Interviewer: The target is a stage 0 sporulation protein A homolog from Catonella, possibly a single domain of it. Our binder is a nanobody, numbered sequentially rather than by an antibody scheme.

Target: MKILHLEDSASKHSEIRSVLLSCGINSDDIVWVTNLTDGIDKIKEAAEKGEHFDLAITDMYYPVEPGGYEEKDTGDKFVEFVKSEGLKLPVIICSSVNIKDGSVLDCVWFSPLSNWEMELRALVEELK

Starting binder: EVQLVESGGGLVQAGGSLRLSCVASGIRIRLFPIAWYRQPPGNERDWVATIRLRSTTYADSVKGRFTVSRDNAKNTLYLQMNSLEPEDTATYYCWDNWGEIWGQGTLVTVSS

The predicted pose of the binder on its target:
């Protein structure tokens, strides 16, 4: 199961990656990008090779461009890109802000006030 | 090309039950949120229920009476409607929230 993870925080990525590994996901199948442009490029690179991602996990706030500032709606731009390209790519929003988006696979609130690790694990195990 | 085709509508007496089907093609309904809406005669479409990978949510007006389920092998969503009331009279639609695609609808008439 090949997963694209759009997240600019290395510590947040590491925590989410640990959950994915605990589900039996191979480390080589987890592709991490820190901005929207690189995420889009990874999707296009996979398509050129006749490959695809099985899941995308995106934060909401992260840079559009490499080295840019975080923007509050970058995750929404990623979702709109996937939709506009007609991709049947399930998307999980995993954000420190409690996001509600009814069009994506699910939203996971990344907070010590939630059980986000169990929620994310359950979603990934259901997708396997 | 996503298609949603509803069926199972008809005339039923108040207190009765009816099961609607929504057959999908072009999308795996297990992986994307699918909803039931209804449009009473002369009114706007109202949200009824949404099914996701791990959860289902319902409008307050149908909780306890309506149940959504799916058959992944048939790529089919079901709406089981129990304890029907005349106010449940409507055209019922499937909605693919990701692709923004509506089905054609199926008419349910609940008589007193």
């Amino acid at each position: 199961m090949k997963i694209l993870h759009l997240e600019d925080s290395a510590s947040k990525h590491s925590e989410i990656r640990s959950v994915l590994l605990s589900c039996g996901i191979n480390s080589d199948d987890i592709v991490w990008v820190t901005n929207l442009t690189d995420g889009i490029d990874k999707i296009k690179e996979a398509a050129e090779k006749g490959e695809h991602f099985d899941l995308a996990i995106t934060d909401m706030y992260y840079p559009v461009e490499p080295g840019g500032y975080e923007e509050k709606d970058t995750g929404d731009k990623f979702v709109e890109f996937v939709k506009s390209e007609g991709l049947k790519l399930p998307v999980i929003i995993c954000s420190s802000v409690n996001i509600k988006d009814g069009s994506v696979l699910d939203c996971v609130w990344f907070s010590p006030l939630s059980n986000w690790e169990m929620e994310l694990r359950a979603l990934v195990e259901e997708l396997k | 090309e996503v298609q949603l085709v509803e069926s199972g509508g008809g005339l039923v007496q108040a207190g009765g039950s009816l099961r609607l089907s929504c057959v999908a093609s072009g999308i795996r309904i297990r992986l994307f949120p699918i909803a039931w809406y209804r449009q009473p005669p002369g009114n706007e479409r109202d949200w009824v229920a949404t099914i996701r990978l791990r959860s289902t949510t319902y409008a307050d007006s149908v909780k306890g009476r309506f149940t959504v389920s799916r058959d992944n092998a048939k790529n089919t969503l079901y709406l089981q409607m129990n304890s029907l009331e005349p106010e449940d009279t409507a055209t019922y639609y499937c909605w693919d929230n990701w692709g923004e695609i509506w089905g054609q609808g199926t008419l349910v008439t609940v008589s007193s």

Where is the site?

Designer: It spans the target's 87–90 and 101–105 loops, plus neighboring strand and helix residues. Every structure and binding outcome here is computed, and none is measured. Each round makes swaps in the reference, the best binder so far.

Interviewer: We begin with P33V/R54A. P33 in CDR1 rests on target S103 and V104, and R54 in CDR2 on target A122 and L123. Does the variant bind more tightly?

Designer: No, predicted binding is far weaker, with no reliable pose. Proline's rigidity or arginine's packing may matter, but their effects can't be separated.

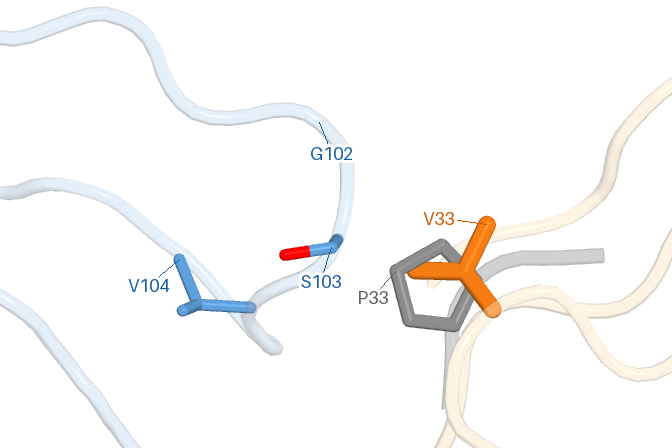
P33V beside target G102, S103 and V104, with the old side chain gray, the new one orange and target residues blue. Dashes in these pictures mark polar contacts in a single prediction; the text follows the consensus of the predictions, so the two can differ.

Interviewer: F32W enlarges a CDR1 ring lying against target K88, L89 and P90. Pick the word: stronger or weaker?

Designer: Much weaker, the prediction says, and the binder finds no convincing placement. Tryptophan is still aromatic, so this loop probably needs a particular shape.

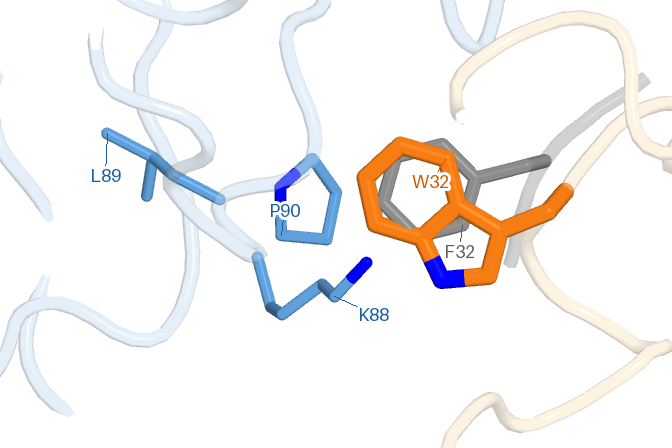
F32W near target K88, L89 and P90.

Interviewer: R30I/F32E replaces that ring along with CDR1's R30, which salt-bridges target E126 and hydrogen-bonds its backbone. Is that likely to harm binding?

Designer: Yes, severe harm is predicted, and no dependable complex emerges. Either losing arginine's bonds or putting charge on a packing surface could be responsible.

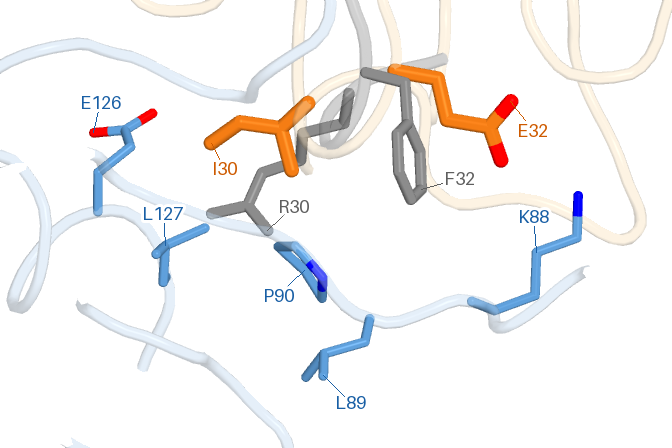
R30I/F32E with target K88, L89, P90, E126 and L127.

Interviewer: N97P changes a CDR3 residue that hydrogen-bonds the target's G102 backbone and touches S103. Does it bind less well?

Designer: Yes, less well in the model. Proline touches both residues without the hydrogen bond, and binder W98 loses target V79. The ring may be nudging its neighbor in this design.

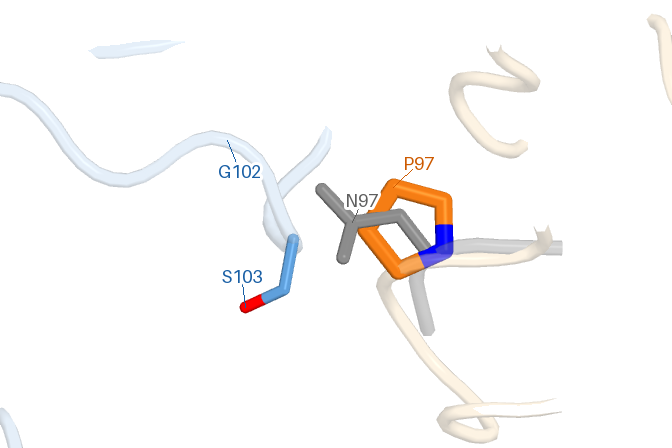
N97P beside target G102 and S103.

Interviewer: Take R52K/W98A. CDR2's R52 hydrogen-bonds the target backbone at G102 and V104, while CDR3's W98 nestles against target V79, V82, K83 and V91. A weaker or stronger partner?

Designer: Weaker, as modelled. K52 bonds to the target's D101 and V104 backbone and touches L105, A98 only grazes target K83, and binder R54 loses target A122. Lost hydrophobic packing is plausible, though neither swap is isolated.

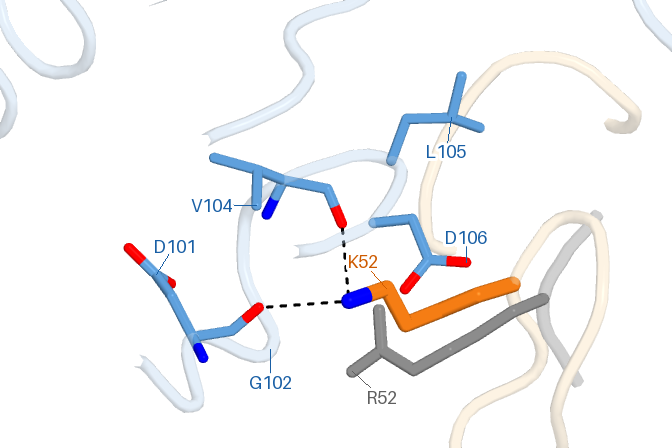
R52K among target D101, G102, V104, L105 and D106.

Interviewer: G26 in CDR1 just brushes target K88. If we make G26E, do we lose affinity?

Designer: No, predicted affinity holds about level, and the starting design remains the reference. Glutamate also just brushes that lysine, apparently too peripheral to pair with it.

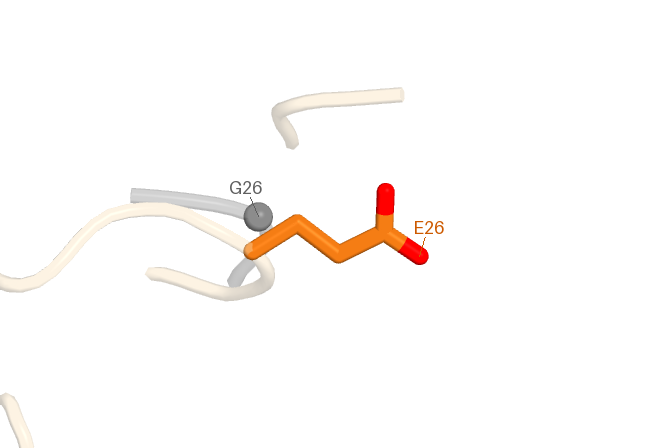
G26E, with no target residue close enough to draw.

Interviewer: R30K/S55K changes the arginine bonded to target E126 and a CDR2 serine with no steady contact. Is binding tighter?

Designer: Yes, it is predicted to be tighter, and this becomes the reference. K30 loses the salt bridge but keeps the backbone bond, K55 forms a salt bridge with target D106, and binder L53 gains target L123. The new charge pair may help, but the swaps share the credit.

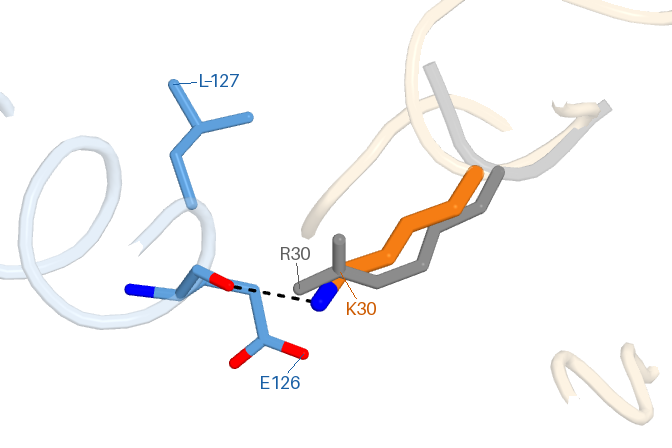
R30K beside target E126 and L127.

Interviewer: P33D/R52S replaces the proline on target S103 and V104 and the arginine bonded to that loop's backbone. Stronger or weaker?

Designer: Far weaker by prediction, without a credible pose. Serine probably cannot match arginine's reach, and aspartate may sit poorly near backbone carbonyls.

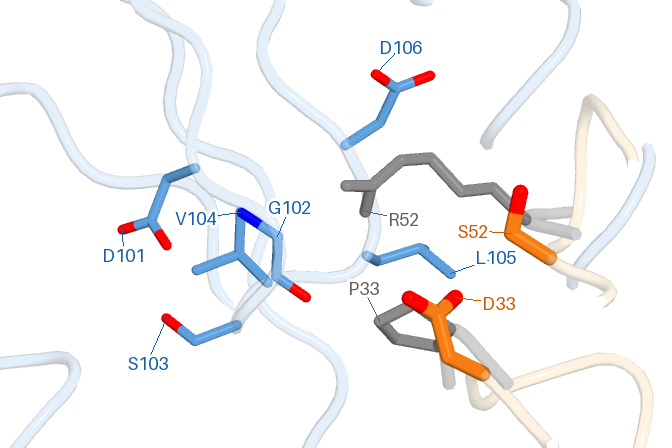
P33D/R52S along target residues D101 to D106.

Interviewer: N97P returns on the new reference, where asparagine still bonds to target G102 and touches S103. Is it likely harmful?

Designer: No, it is computed to be about neutral, and isn't kept. Proline again touches both, but now binder W98 keeps target V79 and gains S103. The swap's cost seems to depend on the surrounding design.

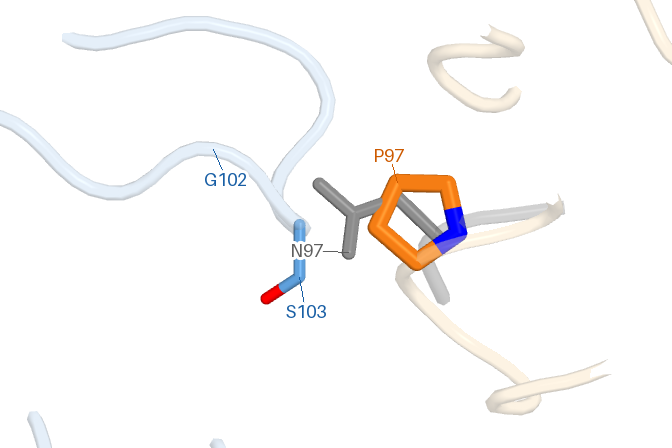
N97P with target G102 and S103.

Interviewer: P33A/L53D changes the proline against target S103 and V104, and a CDR2 leucine against target L105, L123, E126 and L127. Does it bind less well?

Designer: Yes, far less well in the prediction, with no trustworthy placement. Aspartate would probably be unwelcome among leucines and a glutamate, though losing proline may contribute.

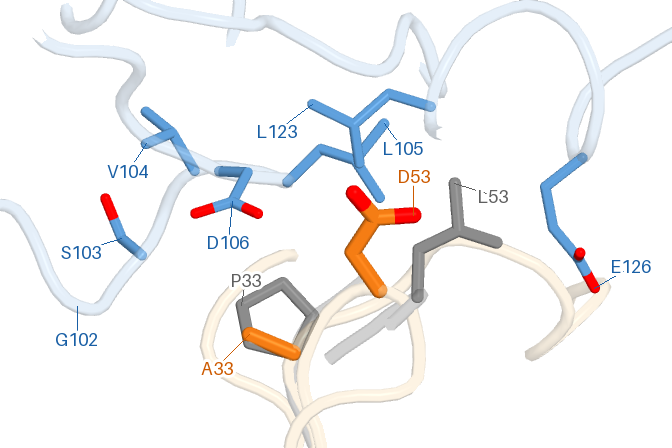
P33A/L53D laid onto the earlier design's pose, with target G102 to D106, L123 and E126.

Interviewer: L31M alters a CDR1 leucine resting on target P90. Is this a weaker or stronger partner?

Designer: Weaker, it appears from the model. Methionine contacts target L127 instead, suggesting that branched leucine fits the proline better than a flexible, unbranched chain does.

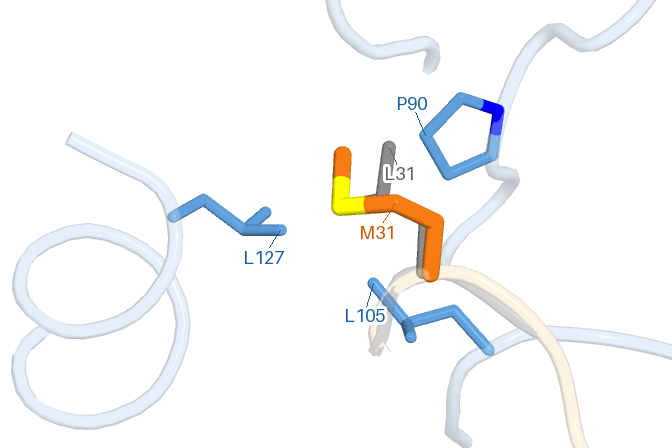
L31M near target P90, L105 and L127.

Interviewer: F32Q/P33H replaces the ring on target K88 to P90 and the proline on target S103 and V104. Do we lose affinity?

Designer: Yes, predicted affinity falls sharply, and the pose becomes uncertain. These more polar side chains probably fail to reproduce the close fit against the target's loops.

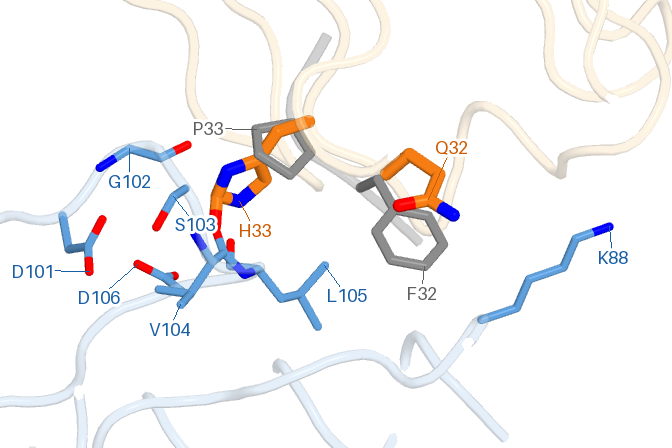
F32Q/P33H with target K88 and D101 to D106.

Interviewer: N97G removes the side chain at the position contacting target G102 and S103. Does that tighten binding?

Designer: No, modelled binding is essentially unchanged, so the reference stays. Glycine only skims target S103, which suggests the hydrogen bond is dispensable here.

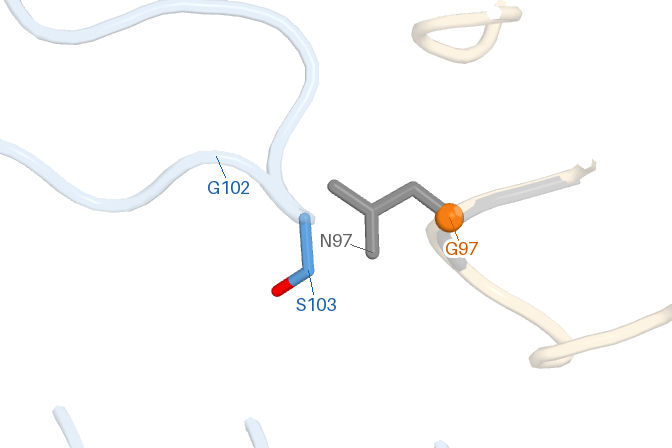
N97G beside target G102 and S103.

Interviewer: G99D puts an acid at a CDR3 position with no lasting target contact. Stronger or weaker?

Designer: Much stronger, by prediction, and it becomes the reference. D99 forms a salt bridge with target K88, binder I27 now packs against that lysine, and binder W98 gains target S103. The charge pair may steady the surrounding contacts too.

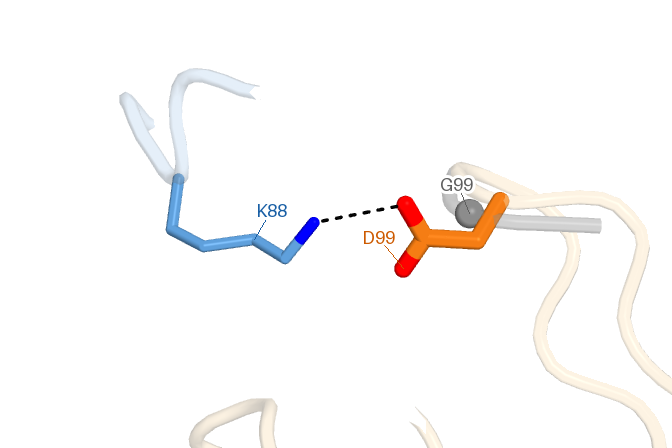
G99D beside target K88.

Interviewer: W98 now touches target V79, V82, K83, V91, S103 and V104. Is W98Q likely to hurt?

Designer: Yes, the expected loss is large. Glutamine trades that packing for a hydrogen bond to the target's L87 backbone. Binder R52 shifts from target G102 and V104 to D101, while binder E100 pairs with target K83. The new polar contacts apparently cannot replace a broad ring covering valines.

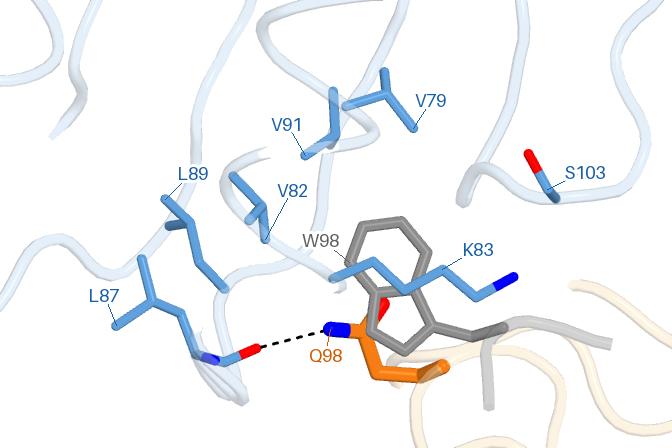
W98Q among target V79, V82, K83, L87, L89, V91 and S103.

Interviewer: I27A/K55H changes the CDR1 isoleucine on target K88 and the lysine paired with target D106. Does it bind less well?

Designer: Yes, far less well as computed. A27 loses steady contact, and H55 scarcely reaches target D106. Alanine is small and histidine mostly uncharged, so lost packing and lost charge may both count.

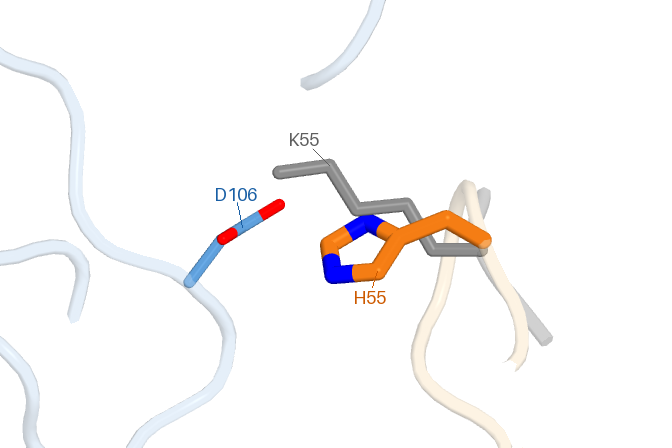
K55H beside target D106.

Interviewer: W98F puts a smaller aromatic where tryptophan covers the target's valine-rich patch. A weaker or stronger partner?

Designer: Far weaker, the model suggests. Phenylalanine retains only target V82 and K83, and binder I27 loses target K88. The smaller ring seems unable to span the patch.

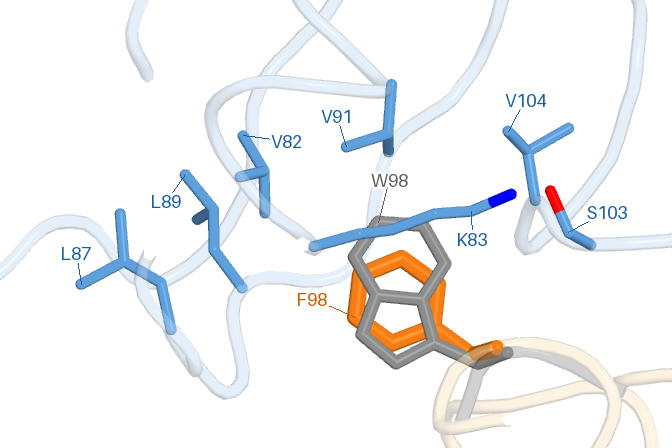
W98F among target V82, K83, L87, L89, V91, S103 and V104.

Interviewer: Which design comes out best overall?

Designer: The one carrying R30K/S55K/G99D. It is predicted to bind far better than the start, with a confidently modelled interface.

Final binder: EVQLVESGGGLVQAGGSLRLSCVASGIRIKLFPIAWYRQPPGNERDWVATIRLRKTTYADSVKGRFTVSRDNAKNTLYLQMNSLEPEDTATYYCWDNWDEIWGQGTLVTVSS

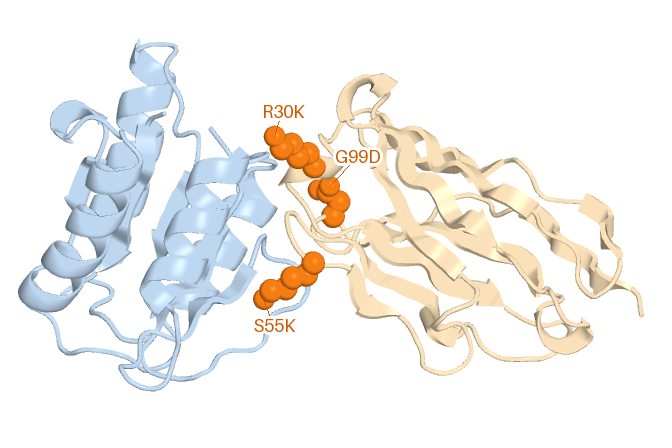
The final complex, with the target pale blue, the binder pale orange and the R30K/S55K/G99D side chains as orange spheres.

Interviewer: So what does this target want from a binder?

Designer: The predictions favor close nonpolar packing supported by well-placed charges. On the binder, that means W98 across the target's valines, L53 among its leucines, I27, L31 and F32 along its 88–90 stretch, and P33 and hydrogen-bonding R52 against its 102–104 stretch. The evidence for I27, P33, R52 and L53 comes only from combined swaps.

They also favor an acid at binder position 99 facing target K88, and lysines at 30 and 55, supported as a pair, facing target E126 and D106. Binder positions 26 and 97 look more tolerant, though proline at 97 depends on context. They argue against shrinking W98, enlarging F32, replacing L31 with methionine, or putting polar side chains in the main packing positions.